Designing a minibinder for an ArsR family regulator

The target is an ArsR family transcriptional regulator from Microbacterium, or possibly one domain of it. Its binding site is a largely helical surface of nonpolar side chains, bordered by charged residues and loops.

Target sequence: MSERNGLAIADVQRALGLSSVRVGIIRAAARGPVTAQDLMTELKVSRATLAPHTEALIAAGILVQQKDPTRAGARAGFNRLVWSVNPSVLADHLTVLSQSFSDGE

The starting binder has 84 residues and meets the site with two helices: NNKIKKIKKYIKRLEKRIKFNKKGLKFLRGLQDFFKEEAKKHPPGSIERNQIDRILNTLDKLINKAEKLLKKLQKRLKKAKKKL

Co-folded model of the target and the binder:
Amino acid sequence: MSERNGLAIADVQRALGLSSVRVGIIRAAARGPVTAQDLMTELKVSRATLAPHTEALIAAGILVQQKDPTRAGARAGFNRLVWSVNPSVLADHLTVLSQSFSDGE
Amino acid sequence: NNKIKKIKKYIKRLEKRIKFNKKGLKFLRGLQDFFKEEAKKHPPGSIERNQIDRILNTLDKLINKAEKLLKKLQKRLKKAKKKL
């Protein structure tokens, strides 16, 4: 089992989840910073459905949470968060995931 | 009898692995399609293009590995079912 960069295969499998919702999150956030509302609209999922997927990706470091850089005024509200993909962390997880497809016969 | 029980257990394990592999391939192909299009937005040699190309190289290797394993598992499943 490889643990390169502190990544165990079980942790990688949990982070990626191998779900269509997580694929959608990664694709949307890789295009640029997105809000939870953006993801709910694009993926046509509820906040309750979205939350565990985003939380898992954030815990893995694949999804990076930041304050929305456009939230400079009262009109923007408070602490609006945006998410983007860290491409290096994603690539590292995919590399470790390759071990899941080994013939362990 | 014990031989049939062992074969049925092996078949269940193969079916679980096949299901996982198919789910993984769908996931990997979805990402591959996206990043192939995303790469076109960045000139070769740019930081963004190099990062995307690293992801694409990894995805290509993963998909090939998963496809080869899926074919092997499906062949084993067919063979095992004939023993019942």
């Amino acid at each position: 089992m490889s643990e390169r960069n502190g990544l165990a295969i079980a942790d990688v499998q949990r982070a990626l989840g191998l779900s269509s919702v997580r694929v959608g999150i990664i694709r949307a956030a890789a295009r640029g910073p997105v809000t939870a509302q953006d993801l709910m609209t694009e993926l046509k999922v509820s906040r309750a459905t979205l939350a565990p997927h985003t939380e898992a990706l954030i815990a893995a470091g694949i999804l990076v949470q930041q304050k929305d850089p456009t939230r400079a005024g009262a009109r923007a509200g408070f602490n609006r968060l945006v998410w983007s993909v860290n491409p290096s962390v994603l690539a590292d997880h995919l590399t470790v995931l390759s071990q899941s497809f080994s013939d362990g016969e | 009898n014990n031989k049939i029980k062992k074969i049925k257990k092996y078949i269940k394990r193969l079916e679980k692995r096949i299901k996982f592999n198919k789910k993984g391939l769908k996931f990997l192909r979805g990402l591959q399609d996206f990043f192939k299009e995303e790469a076109k937005k960045h000139p070769p040699g740019s930081i963004e293009r190099n990062q995307i190309d690293r992801i694409l190289n990894t995805l290509d290797k993963l998909i090939n590995k998963a496809e080869k394993l899926l074919k092997k598992l499906q062949k084993r499943l067919k063979k095992a079912k004939k023993k019942l």

All structures and binding changes here are computed by a model, not measured. Each mutant is made from, and compared with, the best design so far, called the working design.

What happens with Y10R, F34M and Q51K together?

Prediction: The mutant is computed to be unfavorable. In the starting binder, Tyr10 grazes the target's Glu105, Phe34 lies against its Arg27, Ala30 and Arg31, and Gln51 meets its Pro87. The mutant cannot be placed reliably, so its contacts are unknown and no single edit can be blamed.

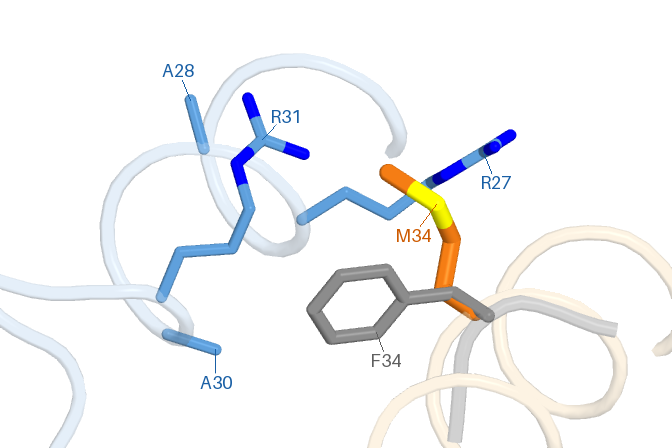
F34M, overlaid on the earlier pose near target Arg27, Ala30 and Arg31, with the old side chain gray, the new one orange and target residues blue. These views use one predicted model apiece and draw its polar contacts as dashes; some don't hold up in repeat predictions, and the text doesn't count them.

How does the binder fare with K23W, L62F and K65Q?

Prediction: These edits are computed to be unfavorable, leaving the binding mode uncertain. Lys23 originally touches the target's Leu18, Leu62 fits against its Leu94, Ser98 and Phe101, and Lys65 hydrogen-bonds to its Ser98 and Ser102. Crowding by the new rings or loss of lysine's reach could be responsible.

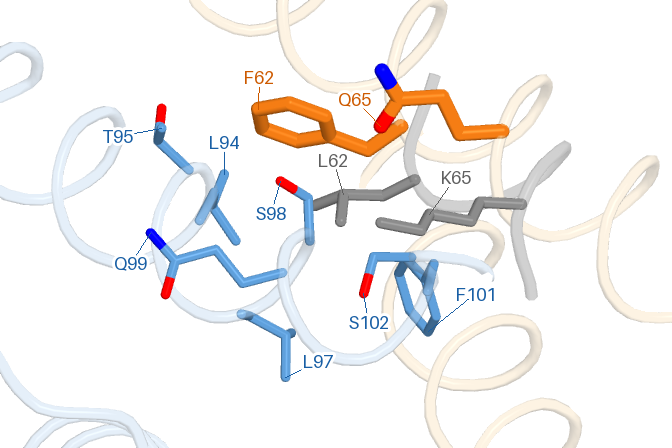
L62F and K65Q near target Leu94, Ser98, Phe101 and Ser102.

What does R17L do?

Prediction: It is computed to be unfavorable. Arg17, on the first helix, hydrogen-bonds to the backbone of the target's Ser102. Leucine's side chain cannot donate that bond, which may explain why the mutant has no dependable placement.

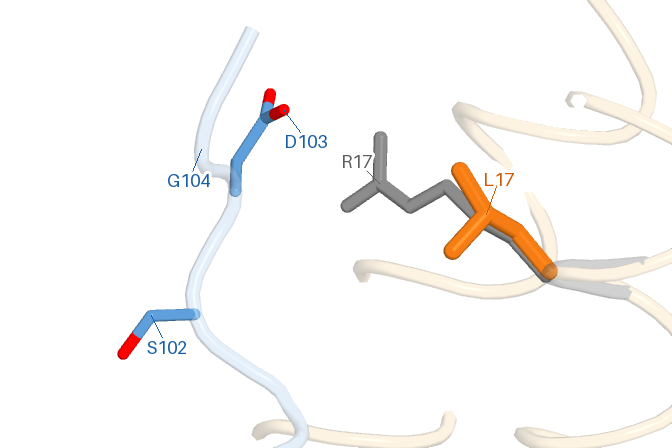
R17L, overlaid on the earlier pose near target Ser102, Asp103 and Gly104.

What about N21Y, one helical turn along?

Prediction: This edit is computed to be unfavorable. Asn21 rests against the target's Phe101, and with tyrosine the arrangement becomes uncertain. Several binder side chains already surround Phe101, so another ring may lack room.

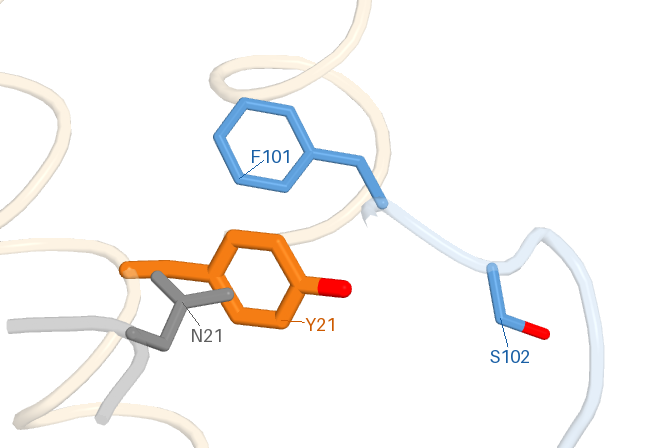
N21Y near target Phe101 and Ser102.

What follows from F27Q, Q51R and L69M?

Prediction: The trio is computed to be unfavorable, with no trustworthy complex. Phe27 normally covers the target's Leu16, Leu18 and Val23, Gln51 meets its Pro87, and Leu69 touches its Phe101 and Asp103. Polar glutamine seems poorly suited to Phe27's oily patch, though the other edits may contribute.

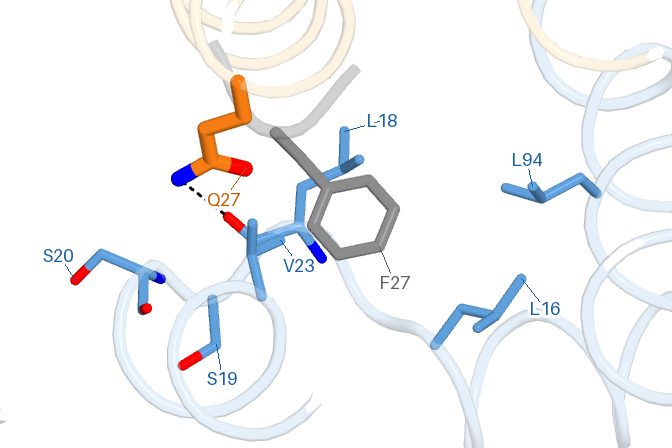
F27Q near target Leu16, Leu18 and Val23.

How do K22I and E38Q affect the design?

Prediction: The pair is computed to be favorable, and both edits enter the working design. Position 22 makes no lasting target contact as either residue. Glu38 skims the target's Ala30 and Arg31, while Gln38 skims only Arg31. These contacts do not explain the gain.

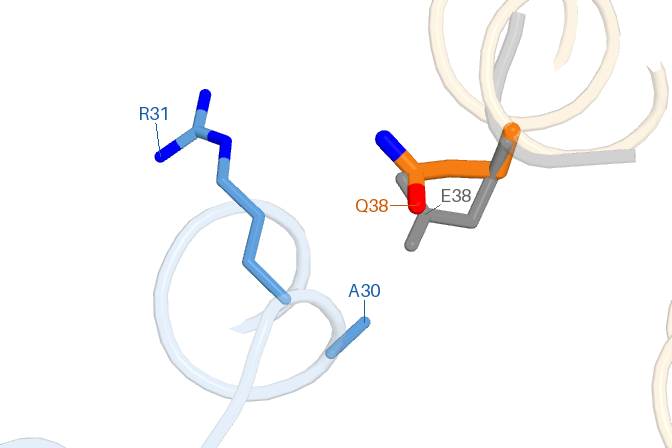
E38Q near target Ala30 and Arg31.

What is the effect of F27K with K65R?

Prediction: The effect is computed to be unfavorable, and the binder's position becomes unclear. In the working design, Lys65 leans on the target's Phe101 and Phe27 still covers its nonpolar patch. Arginine keeps the charge at 65, so the new charge at 27 is the likelier, though unproven, cause.

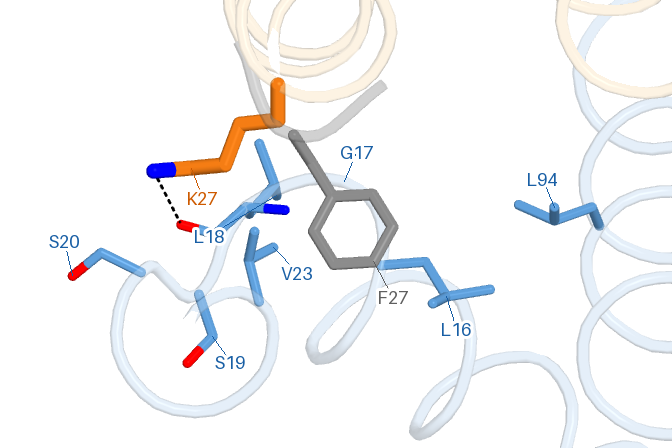
F27K near target Leu16, Leu18 and Val23.

What happens when the second helix takes T58I, L59A and A66L?

Prediction: This mutant is computed to be strongly favorable and becomes the working design. Thr58 touches the target's Leu94, whereas Ile58 reaches Ala91 too, plausibly because trading a hydroxyl for hydrocarbon suits that surface. Ala59 gives up leucine's contact with Leu94, and Leu66, like alanine, meets the target's Phe101.

Elsewhere, the binder's Gly30 backbone gains a hydrogen bond to target Arg27, Leu31 reaches target Leu94, and Arg54 reaches target Ala91. The binder's Leu28 and Lys65 lose touch with Phe101. This mutant alone cannot show which edit matters.

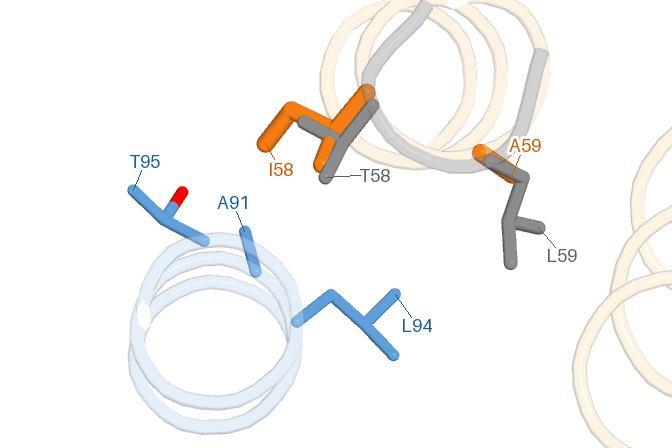
T58I and L59A near target Ala91, Leu94 and Thr95.

What does F34M do by itself?

Prediction: It is computed to be strongly unfavorable. Methionine keeps Phe34's partners, the target's Arg27, Ala30 and Arg31. Despite some new contacts elsewhere, the binder's Gly30 loses its hydrogen bond to Arg27, and Arg17 loses those to target Ser102 and Gly104. A flat, rigid ring may seat the helix better than a flexible chain.

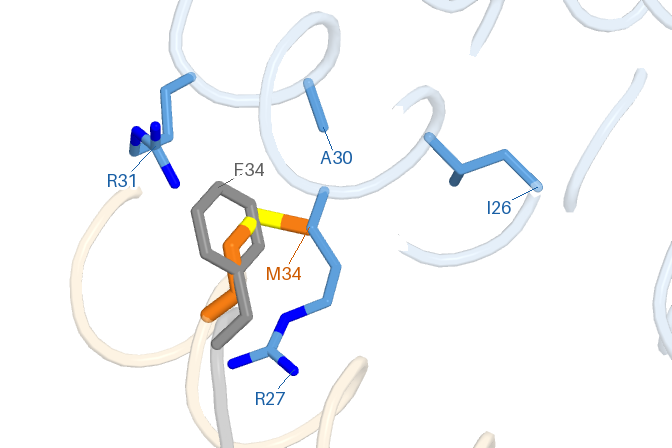
F34M near target Ile26, Arg27, Ala30 and Arg31.

How do F20M, R54Y and I55M fare together?

Prediction: They are computed to be strongly unfavorable, and no reliable complex emerges. Beforehand, Phe20 contacts the target's Leu18, Ser100 and Phe101, Arg54 forms a salt bridge with its Asp92, and Ile55 sits against its Pro87 and Ala91. Tyrosine cannot supply that charge pairing, and the methionines may fit less snugly.

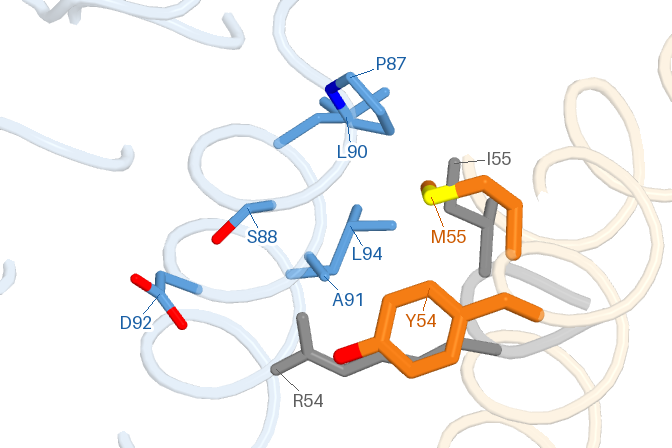
I55M and R54Y near target Pro87, Ala91 and Asp92.

What if L66A restores the original alanine?

Prediction: The reversal is computed to be favorable and is carried forward. Both residues touch the target's Phe101, but with alanine the binder's Leu28 and Lys65 regain contact with that ring, suggesting that leucine crowds them. Arg17's backbone partner shifts from target Gly104 to Asp103, while Leu69 and Arg76 lose some contact with the same loop. The earlier gain therefore seems to come from positions 58 and 59.

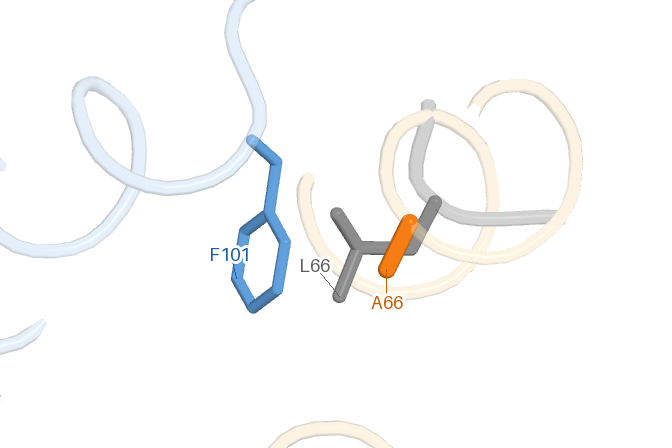
L66A beside target Phe101.

What comes of K23R?

Prediction: It is computed to be neutral and is not kept. Arginine retains lysine's contact with the target's Leu18 and adds a hydrogen bond to the backbone of its Gly17. At this edge, the bond may merely replace one with water.

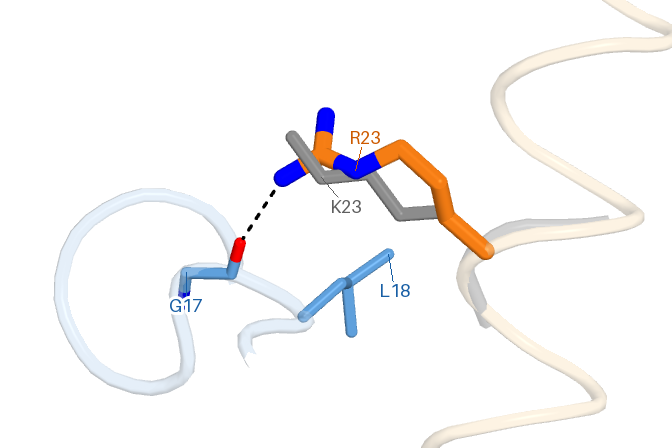
K23R near target Gly17 and Leu18.

How does the design respond to R13L and F27W?

Prediction: The mutant is computed to be strongly unfavorable. Position 13 has no persistent target contact either way. Unlike Phe27, Trp27 misses the target's Leu16, but it keeps Leu18 and Val23, reaches Ile26 and Leu94, and hydrogen-bonds to the Ser19 backbone. The binder's Leu31 loses Ile26. The bigger ring may displace its neighbor, although R13L could also matter.

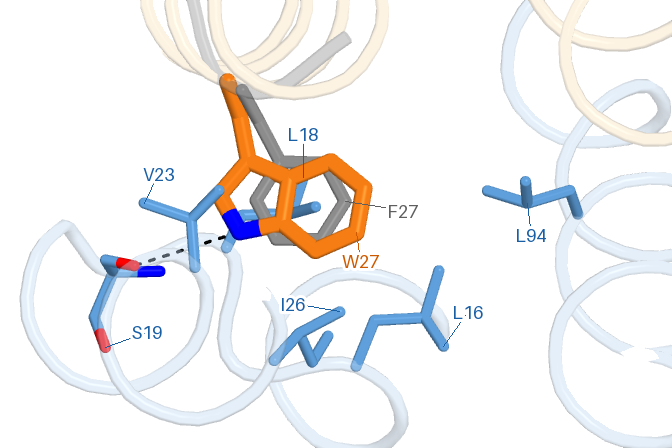
F27W near target Leu16, Leu18, Ser19, Val23, Ile26 and Leu94.

What do R17Y, R54Y and I58N bring?

Prediction: Together they are computed to be strongly unfavorable, with the binding mode unresolved. The edits remove the arginine bonded to the target's Ser102 and Asp103 backbone and the one paired with its Asp92. They also put a polar amide where isoleucine covers its Ala91 and Leu94. Any of these could hurt.

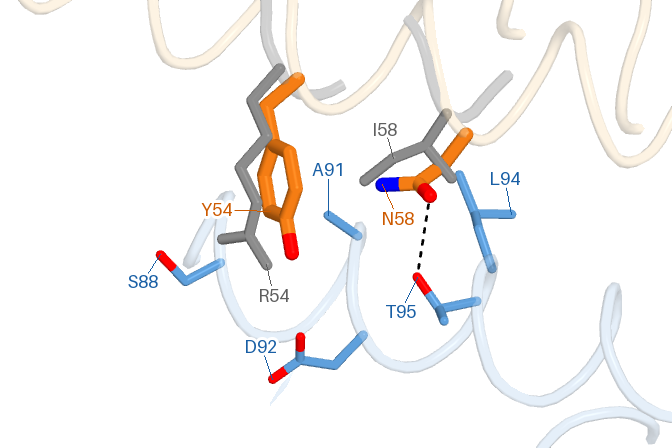
R54Y and I58N near target Ala91, Asp92 and Leu94.

What about G30E with L31V?

Prediction: This pair is computed to be strongly unfavorable. In place of Gly30's backbone hydrogen bond to the target's Arg27, Glu30 forms a salt bridge with it and touches target Val23. Leu31 contacts the target's Ile26 and Leu94, but shorter Val31 only brushes Leu94. The binder's Lys23 also loses target Leu18. The new charge pair apparently cannot make up for looser packing.

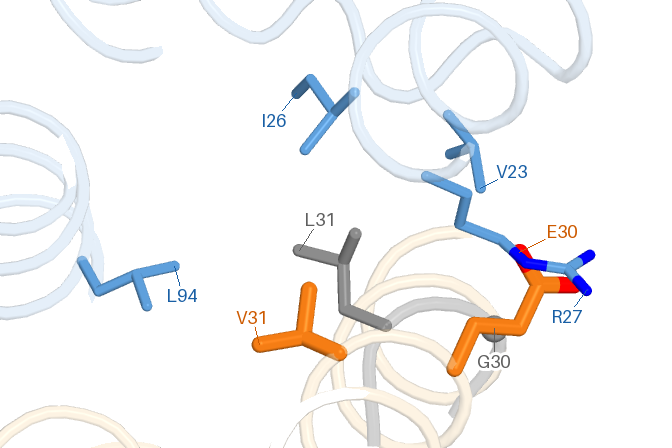
G30E and L31V near target Val23, Ile26, Arg27 and Leu94.

What happens when K23R comes with K75A?

Prediction: The combination is computed to be neutral and is set aside. Arg23 here only grazes the target's Leu18, which Lys23 rests against, and the bond to target Gly17 does not recur. Position 75 has no stable target contact before or after.

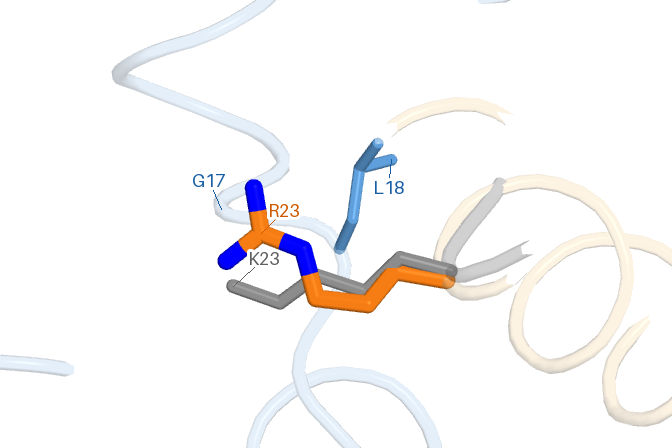
K23R beside target Gly17 and Leu18.

What if A59L restores the original leucine?

Prediction: The change is computed to be neutral, so Ala59 stays. Leu59 regains the target's Leu94, while the binder's Leu31 loses it and Phe20 loses target Gln13. With position 59 indifferent and position 66 already restored, T58I emerges as the likely source of the large gain.

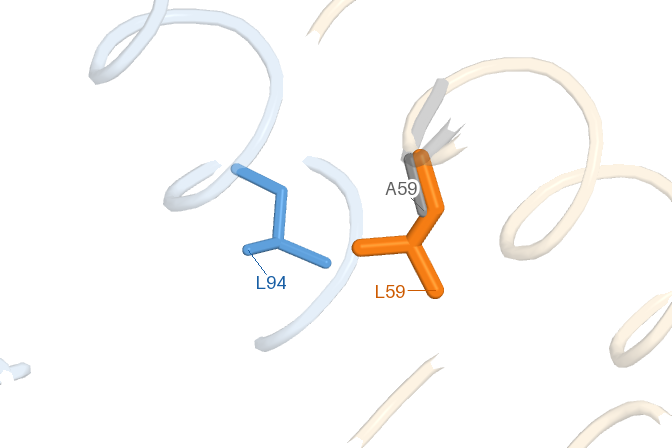
A59L beside target Leu94.

How does L28K fare?

Prediction: It is computed to be strongly unfavorable, and the mutant cannot be positioned with confidence. Leu28 lies against the target's Phe101. Lysine would bring a charge into nonpolar surroundings, probably at a high cost in lost hydration.

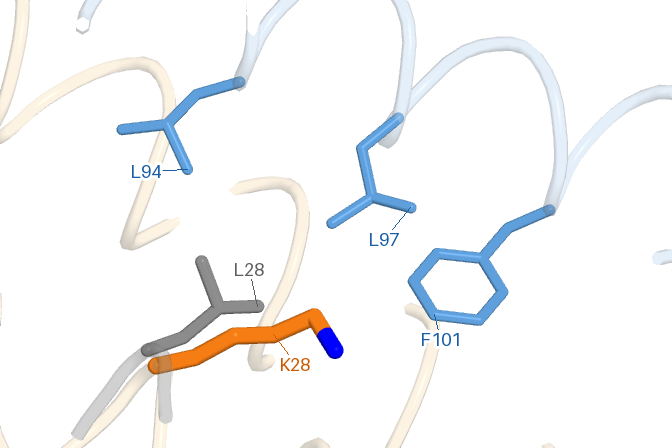
L28K near target Leu94, Leu97 and Phe101.

What does K75A do alone?

Prediction: This edit is computed to be neutral and is not adopted. Neither lysine nor alanine at this second-helix position engages the target consistently, which fits the lack of effect.

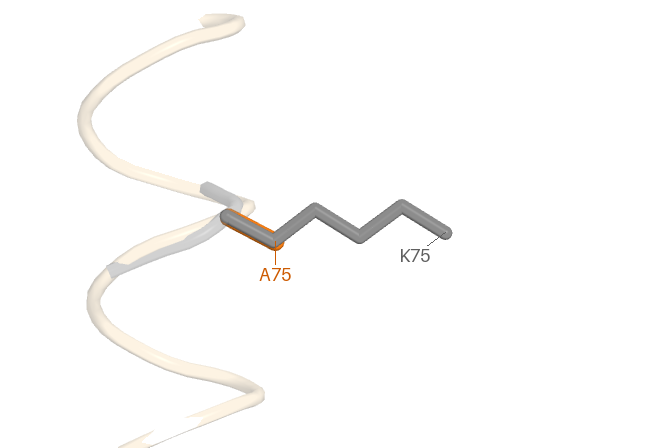
K75A, with no target residue close enough to be drawn.

The best design overall carries K22I, E38Q, T58I and L59A. Its binding is computed to be much more favorable than the starting binder's, and its interface is modelled with confidence.

Final sequence: NNKIKKIKKYIKRLEKRIKFNIKGLKFLRGLQDFFKEQAKKHPPGSIERNQIDRILNIADKLINKAEKLLKKLQKRLKKAKKKL

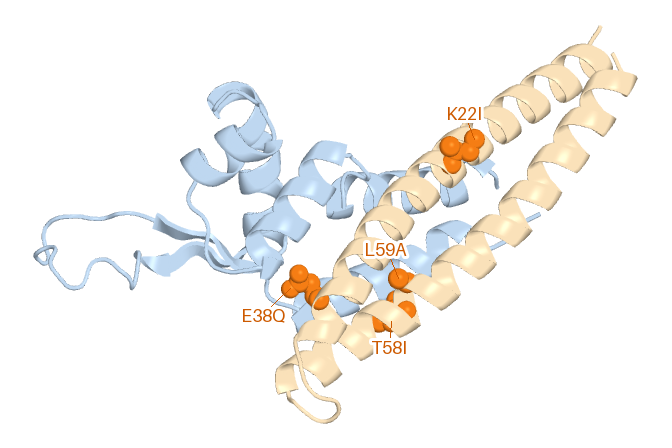
The final complex, with the target pale blue, the binder pale orange and side chains that differ from the start as orange spheres.

Against this target, the predictions favor a closely fitted nonpolar core. On the binder, that means isoleucine at 58 over the target's Ala91 and Leu94, phenylalanine at 34 against its Arg27, Ala30 and Arg31, and leucine at 28 with compact Asn21 and Ala66 around its Phe101. They also favor Arg17 at the rim, hydrogen-bonding to the backbone of the target's Ser102 and Asp103.

Changed only in groups, and so less certainly, the binder's Phe20, Phe27, Leu31, Ile55 and Leu62 appear worth keeping for nonpolar packing, Gly30 for close approach, and Arg54 for pairing with target Asp92. Binder positions 23, 59 and 75 tolerate the substitutions tried. The predictions argue against charged or polar groups in the core, added bulk beside the target's Phe101, and trading a snug fit for an extra hydrogen bond or salt bridge.